# Designing a minibinder against a CptIN family toxin

A tryptophan, the only one in the target's sequence, sat on a strand in the middle of the binding site, with hydrophobic side chains and an acidic loop nearby. The target was the type III toxin-antitoxin system CptIN family toxin from Mycoplasma anserisalpingitidis, and the binder was a helical protein of 76 residues.

Target sequence: MKVKEGYCYHIKDEFFIKFDSQNLLINKEDNGYRPHFYAIRDFENNEILWMIPISSRIKKYKKIMNDKFSKFNRCNTIVIGEFAHRQRAFLIQNAFPIKETYIDHIHVI

Starting binder: DDEFDEEFDEELEEAFGPEDYVDNLLQIWAEVQKIPSKKQRRRARRKMLRRLIKILKKSNSGIFSQIAEALEEFAQ

The two are predicted to dock like this:
């Protein structure tokens, strides 16, 4: 499967077992929701994808953003943007590199 | 998080910059995830994300520009 930039994907569990041994990235299911990730291809290193965790839980992340604004006068950890005609929260502080071989399948909307 | 101490950054930038960047990136990321200090782990992760910022800035997509601007603030 060839991963296309600008789409969301699910990642194989073996990636997190191998590279996130302290379980610091969110891989928690919440109400049956499996995490999915926005893919950005590294132009100079085509084998590398940069993954950004993405969520449709807008109310939750807007509250977190507001709390950060109150505390720090900024929020540089979350961006709200449109993807597939819906608002999504991009959890940019948790972006990470991955090899394409660890992509499991495309996230169907 | 009053964490903008630069001591750790120079070590990671050297490991991050060599011609073997692709081959080492996942291992460097894995070692960063093992850092116990939340402050130092965040700082190390910011250095890794500078590559992503460069990639996003070459795009003219609106969402990529927003992400790049936020990451630049995060990476300071």
């Amino acid at each position: 499967m060839k991963v296309k930039e600008g789409y969301c994907y699910h990642i194989k569990d073996e990636f997190f077992i191998k590279f996130d041994s302290q379980n610091l990235l969110i891989n928690k299911e919440d109400n049956g929701y499996r995490p999915h990730f926005y893919a950005i291809r590294d132009f100079e290193n085509n084998e590398i994808l940069w993954m950004i965790p993405i969520s449709s839980r807008i109310k939750k992340y807007k509250k977190i953003m507001n709390d950060k604004f109150s505390k720090f006068n900024r929020c540089n950890t979350i961006v709200i943007g449109e993807f597939a005609h819906r608002q999504r929260a991009f959890l940019i502080q948790n972006a990470f590199p991955i090899k394409e071989t660890y992509i499991d399948h495309i996230h169907v909307i | 998080d009053d964490e903008f101490d630069e001591e750790f950054d120079e070590e990671l930038e050297e490991a991050f910059g060599p011609e073997d960047y692709v081959d080492n990136l996942l291992q460097i990321w894995a070692e960063v995830q093992k850092i116990p200090s939340k402050k130092q782990r965040r700082r190390a992760r910011r250095k890794m994300l500078r590559r992503l910022i460069k990639i996003l800035k070459k795009s003219n997509s609106g969402i990529f520009s927003q992400i790049a601007e936020a990451l630049e603030e995060f990476a300071q």

All structures and effects on binding here were a prediction model's best guesses, and none was measured.

At the start, binder helix 2 lay against target Phe19, Phe96 and Pro97. Helix 3 crossed that tryptophan, Trp50, and reached the target's Asp42 and Glu44, while helix 4 ran from target Tyr38 past Ile92 to Asn76. Each mutant was made from the parent, meaning the best design so far, and compared with it.

## 1. E73D and F74Y

One would expect this mutant to bind far more tightly than the starting design. In helix 4, binder Glu73 had touched target Asn76 through packing and a backbone hydrogen bond. The shorter Asp73 still hydrogen-bonded to Asn76 and added a salt bridge to target Arg74. Binder Tyr74 packed on target Asn76, Thr77 and Gln93, as the phenylalanine had. The salt bridge was a plausible source of the gain, though neither edit was tried alone. Both were carried forward.

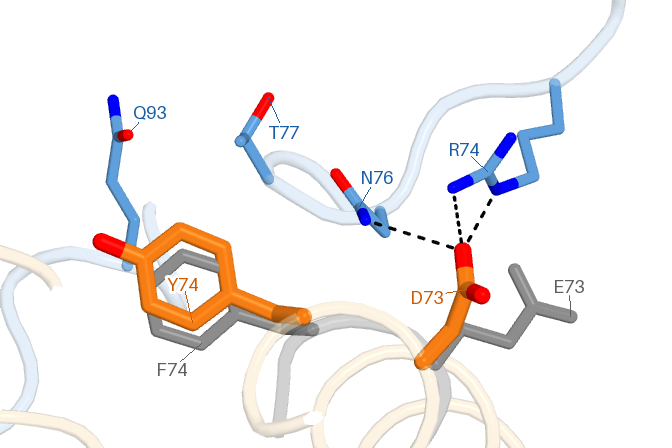
E73D and F74Y beside target Arg74, Asn76, Thr77 and Gln93, with old side chains in gray, new ones in orange and target residues in blue. Dashes in these pictures mark polar contacts in a single prediction; the discussion ignores those that don't recur across predictions.

## 2. F64M and A70L

Engineered into the parent, these edits greatly loosened predicted binding. Binder Met64 kept the phenylalanine's contacts with target Tyr38 and Ile40, and binder Leu70 reached beyond target Asn76 to Val79 and Ile92. The contacts did not explain the drop, although losing a flat ring or crowding helix 4 might have contributed. Both edits were discarded.

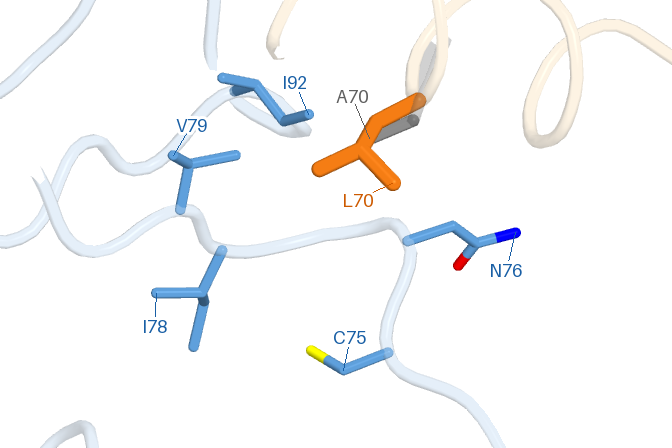
A70L near target Asn76, Val79 and Ile92.

## 3. Q33L and R51K

The binder bearing these edits was predicted to stick less well than the parent. Binder Gln33, in helix 2, had only grazed the target, whereas Leu33 packed on target Asp20 and Leu25. In helix 3, Lys51 stayed against target Trp50 but lost the arginine's salt bridges to Asp42 and Glu44. Either that loss or a greasy side chain beside an aspartate could have been costly. The parent was retained.

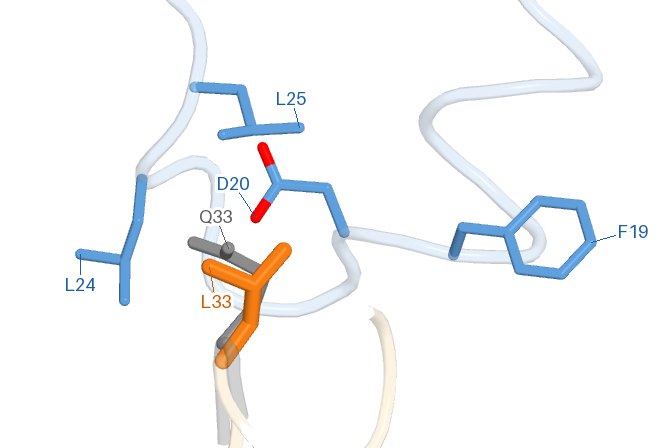
Q33L among target Phe19, Asp20, Leu24 and Leu25.

## 4. L26W and W29V

This mutant was predicted to bind far worse, and it could not be placed reliably on the target. In the parent's helix 2, Leu26 had nestled against target Phe19, Pro97, Ile98 and Lys99, and Trp29 against Phe96 and Pro97. Adding bulk at one position while removing it at the other probably spoiled the fit to this hydrophobic patch. Neither edit was kept.

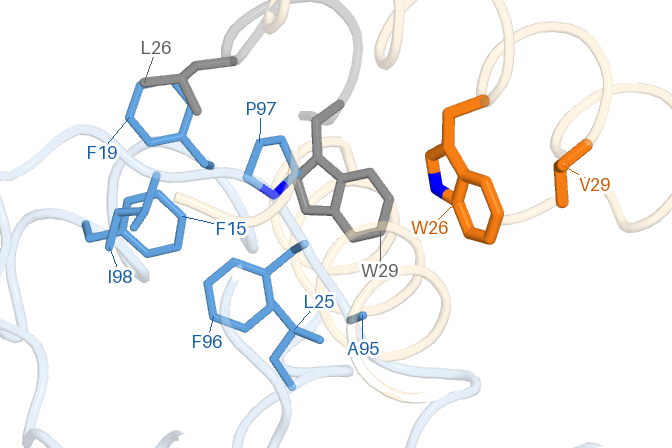
L26W and W29V, laid onto the parent's pose, near target Phe19, Phe96, Pro97 and Ile98.

## 5. A30K and L49Q

One would expect much weaker binding from this mutant, whose position on the target was left uncertain. Binder Ala30 had rested on target Phe19, and binder Leu49, in helix 3, on target Ala95. Both edits put polar groups where nonpolar surfaces had met, which may have made those positions costly to bury. The parent stood.

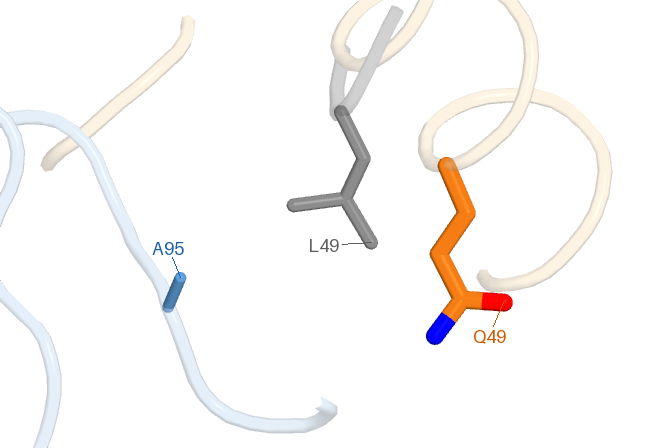
L49Q, laid onto the parent's pose, beside target Ala95.

## 6. Q33M and K54N

These edits loosened binding in the prediction. Binder Met33 engaged more than the glutamine had, packing on target Leu24 and Leu25 and making a backbone hydrogen bond with Gln22. In helix 3, Asn54 gave up the lysine's salt bridge to target Glu44 and found no stable partner. The extra packing brought no net benefit, and both edits were dropped.

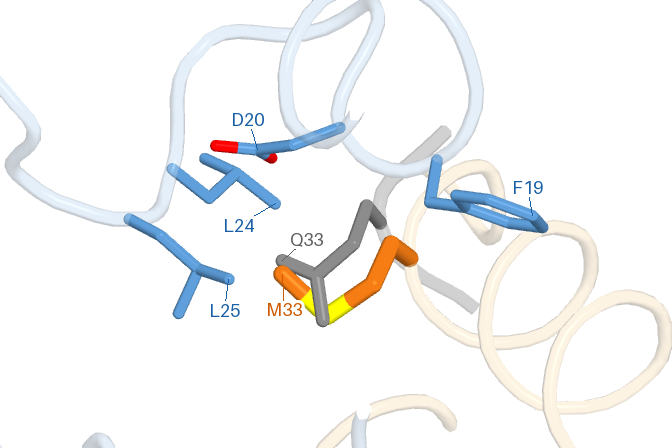
Q33M near target Phe19, Asp20, Leu24 and Leu25.

## 7. Q33E

The binder bearing Q33E was expected to stick about as well as the parent. Binder Glu33 only brushed target Gln22, so one marginal contact replaced another. Elsewhere, binder Trp29 gained contact with target Trp50, while Leu25, Arg41 and Arg51 of the binder each lost some packing. Position 33 seemed exposed enough to tolerate a charge, but the edit was not adopted.

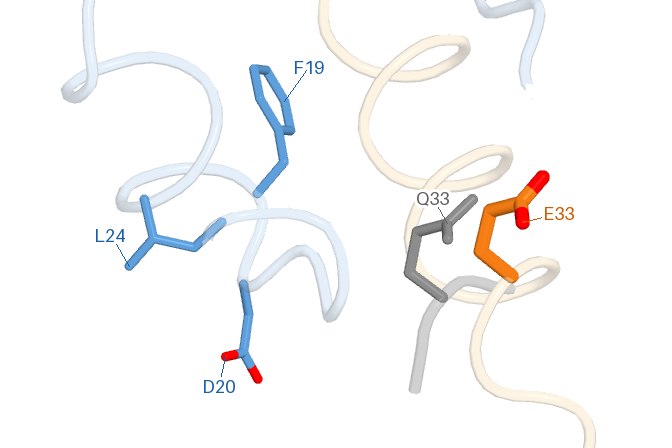
Q33E near target Phe19, Asp20 and Leu24.

## 8. A30V and L52A

This mutant was computed to bind far worse, with no trustworthy arrangement of the complex. Binder Leu52, in helix 3, had packed on target Trp50, and alanine may have left a gap there. Valine, like lysine earlier, may also have been too large for the spot where binder Ala30 met target Phe19. The two effects could not be separated, and both edits were set aside.

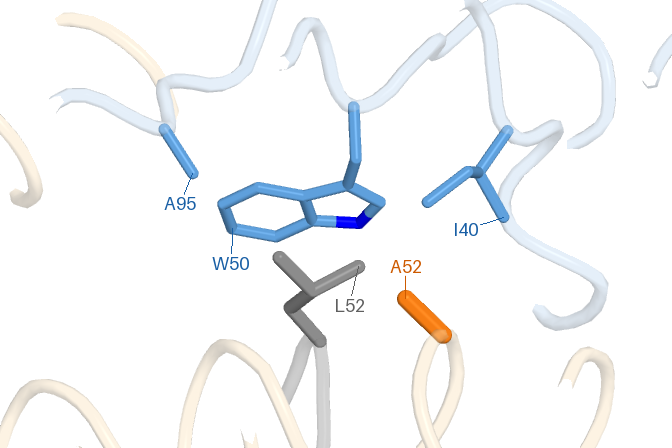
L52A beside target Ile40, Trp50 and Ala95.

## 9. D73R

One would expect D73R to weaken binding sharply. Binder Arg73 still packed on and hydrogen-bonded to target Asn76, but the aspartate's packing and salt bridge with target Arg74 were gone. This lone edit suggested that the charge pairing mattered, since it replaced an attraction with a likely repulsion. Asp73 stayed.

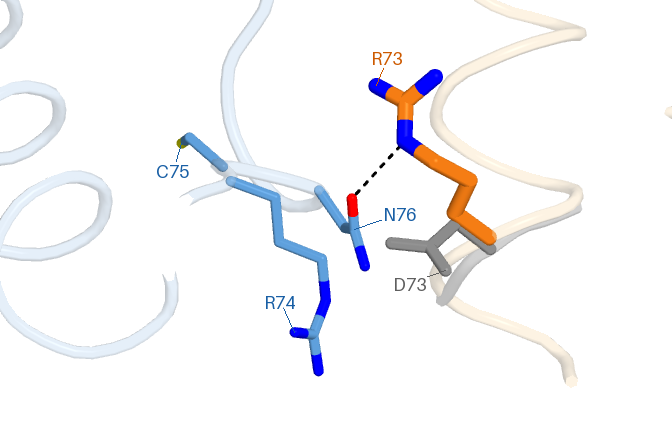
D73R beside target Arg74, Cys75 and Asn76.

## 10. R46K and K54R

Engineered into helix 3, these edits tightened predicted binding. Binder position 46 had no lasting contact with the target as either residue, and Arg54 formed the same salt bridge to target Glu44 as the lysine had. Arginine's broad guanidinium group can pair well with a carboxylate, but the contacts showed no clear cause for the gain. This mutant became the parent.

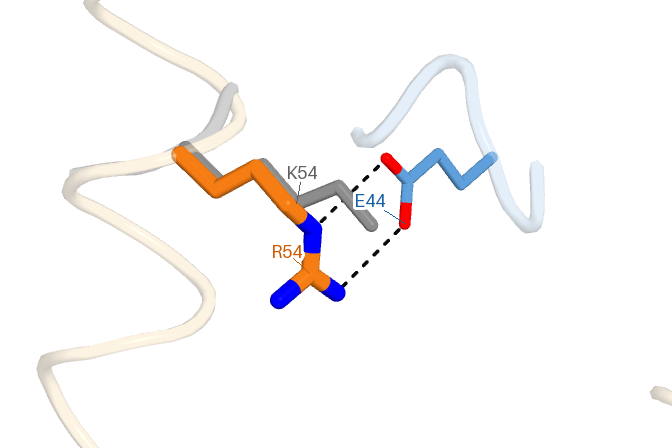
K54R opposite target Glu44.

## 11. Q33N and F64H

The binder bearing these edits was predicted to stick better than the parent. In this parent's model, Gln33 had hydrogen-bonded to target Asp20. The shorter Asn33 bonded to the backbone of target Phe19 instead and still touched Leu24. Binder His64 kept a ring against target Glu5, Tyr38 and Ile40 and added a hydrogen bond to Tyr38, a combination methionine had not offered. Either edit could have helped, and both were kept.

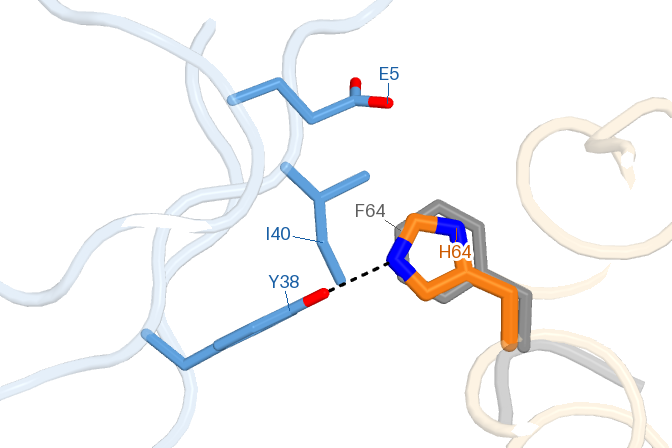
F64H against target Glu5, Tyr38 and Ile40.

## 12. V22A and A70T

This mutant was predicted to bind better. In helix 2, Ala22 retained the valine's contacts with target Glu47, Ile48 and Lys99, and neighbouring binder Tyr21 gained packing on target Asn45. Binder Thr70 extended from target Asn76 to Val79 and Ile92. Leucine had reached the same residues in a much poorer mutant, so if position 70 contributed, threonine's smaller size or hydroxyl may have mattered. Both edits were carried forward.

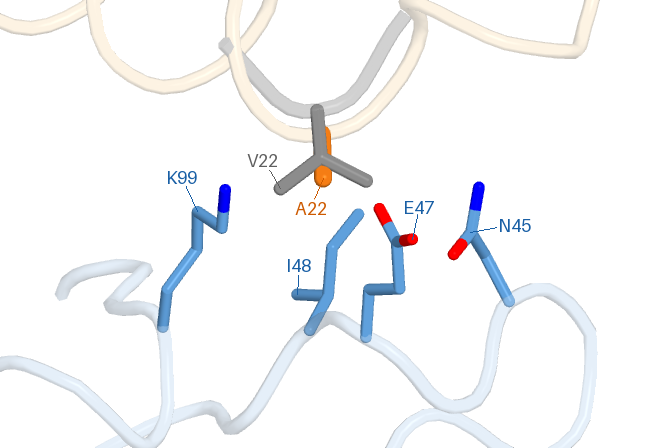
V22A near target Asn45, Glu47, Ile48 and Lys99.

## 13. D23E and R54N

One would expect this mutant to bind about as tightly as the parent. Binder Glu23, in helix 2, preserved the aspartate's salt bridge to target Lys99, while Asn54 again lost the bridge to target Glu44. Unless D23E compensated, that bridge was dispensable, which cast doubt on K54N as the cause of the drop in mutant 6. The parent was unchanged.

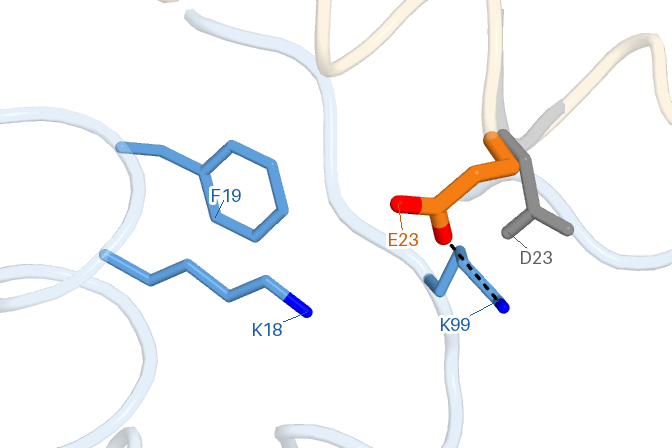
D23E near target Lys18, Phe19 and Lys99.

## 14. L56R and D73W

These edits greatly loosened modelled binding. Binder Leu56, in helix 3, had packed on target Ile40, whereas Arg56 lay against Phe43. Binder Trp73 covered target Arg74, Cys75 and Asn76 but lost the salt bridge and hydrogen bond. The binder also shifted, losing the bond from its Asn33 to target Phe19. The result fitted a preference for an acid at position 73, though L56R may have shared the blame. Neither edit was retained.

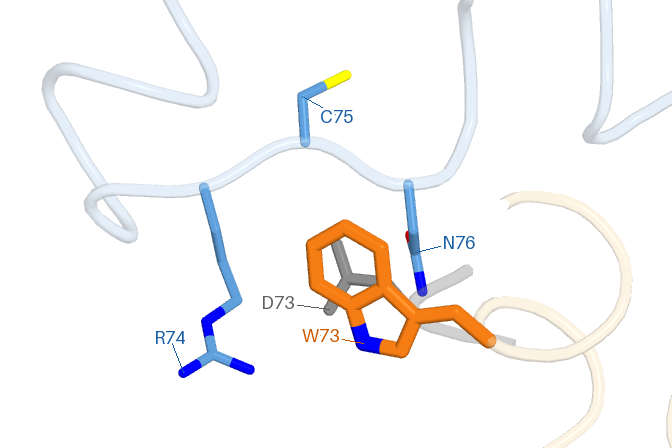
D73W beside target Arg74, Cys75 and Asn76, with the parent laid onto the mutant's pose.

## 15. W29K and R41K

The binder bearing these edits was predicted to stick far worse, and no dependable pose emerged. Binder Trp29 had spread across target Phe15, Phe19, Leu25, Phe96 and Pro97, while binder Arg41, in helix 3, had touched only target Leu24. Losing the large ring was the likelier cause, consistent with the earlier mutant containing W29V. Both edits were discarded.

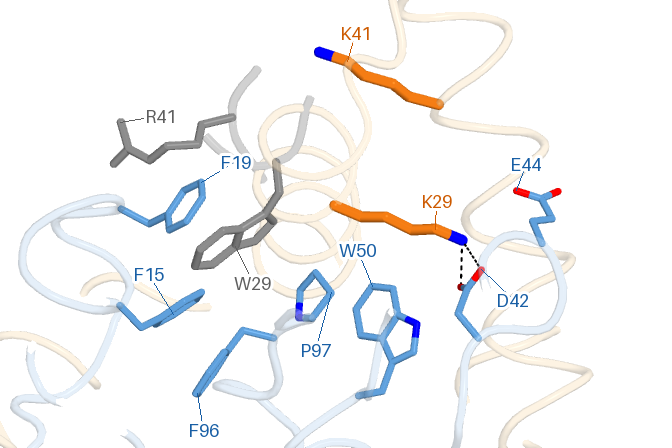
W29K and R41K, with target Phe15, Phe19, Trp50, Phe96 and Pro97.

## 16. L25N and K58Q

This mutant was expected to bind much worse. In helix 2, Asn25 kept the leucine's contact with target Ile48 but lost Pro97. In helix 3, Gln58 still touched target Phe43 but could not replace the lysine's salt bridge to Glu44. Either the polar amide on a hydrophobic surface or the missing charge could have hurt. The parent was retained.

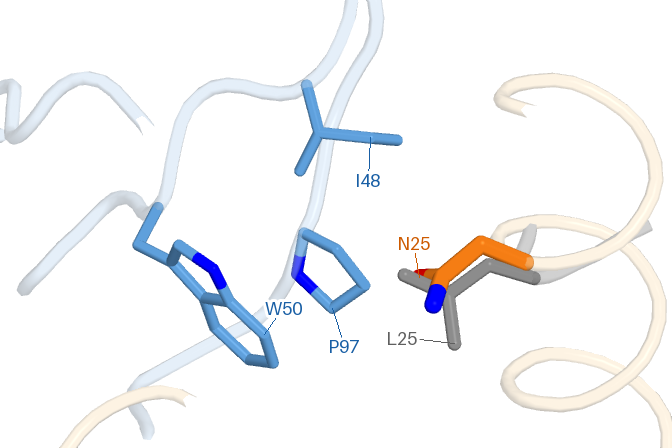
L25N beside target Ile48, Trp50 and Pro97.

## 17. Y21E

One would expect Y21E to tighten binding. Binder Tyr21 had packed on target Asn45 and Ile48, whereas Glu21 let go of Ile48 and hydrogen-bonded to Asn45. Binder Pro18 gained a backbone hydrogen bond with Asn45, and binder Leu25 reached target Trp50. Helix 2 perhaps seated better, outweighing a lost salt bridge from binder Arg51 to target Glu44 and the approach of binder Glu19 to the like-charged target Glu47. The edit was kept.

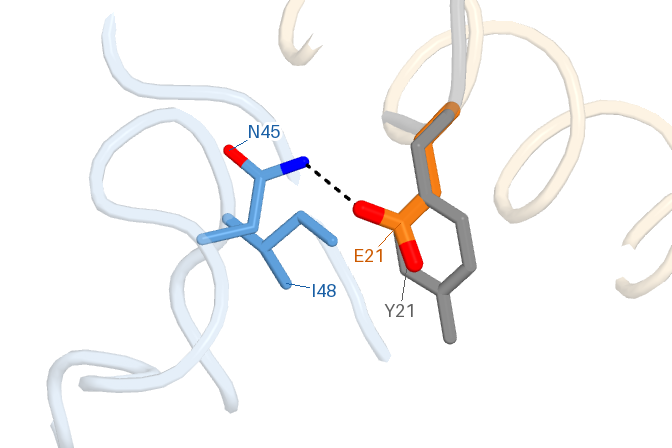
Y21E beside target Asn45 and Ile48.

## The final design and what the predictions favored

Mutant 17 was the best overall, with a confidently modelled interface and far better predicted binding than the start. It carried Y21E, V22A, Q33N, R46K, K54R, F64H, A70T, E73D and F74Y.

Final binder: DDEFDEEFDEELEEAFGPEDEADNLLQIWAEVNKIPSKKQRRRARKKMLRRLIRILKKSNSGIHSQIAETLEDYAQ

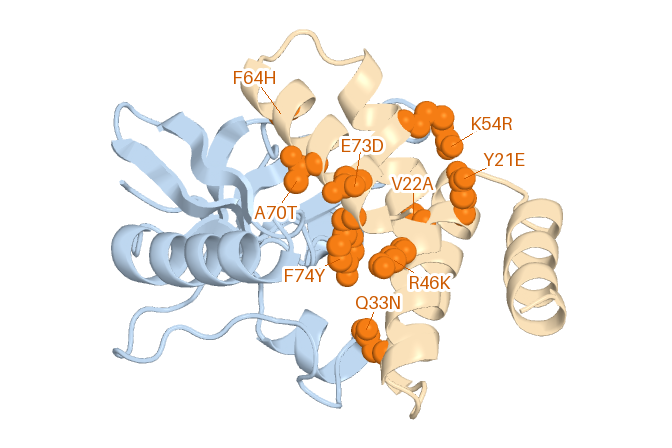
The final complex, with the target in pale blue, the binder in pale orange and side chains that differ from the start as orange spheres.

The predictions favored keeping the hydrophobic centre intact. Binder Leu25, Leu26, Trp29 and a small Ala30 covered the target patch around Phe19 and Pro97, while binder Leu49, Leu52 and Leu56 met target Ala95, Trp50 and Ile40. Every mutant that altered these positions fared far worse, although each carried two edits. Binder Ile67 and Leu71, never varied, packed around target Ile92.

At the rim, the predictions favored polar side chains matched to their partners. Single edits supported an acid at binder position 73, facing target Arg74, and glutamate at 21, facing target Asn45. Paired edits lent weaker support to the binder's Asn33 by the target Phe19 backbone, His64 on target Tyr38, compact Ala22 and Thr70, and Tyr74. Basic binder residues at 51, 54 and 58 suited the target's acidic loop, though the bridge from 54 appeared optional. The changes to avoid were those that shrank, enlarged or added polarity to the central side chains, made position 33 greasy, or removed the negative charge opposite target Arg74.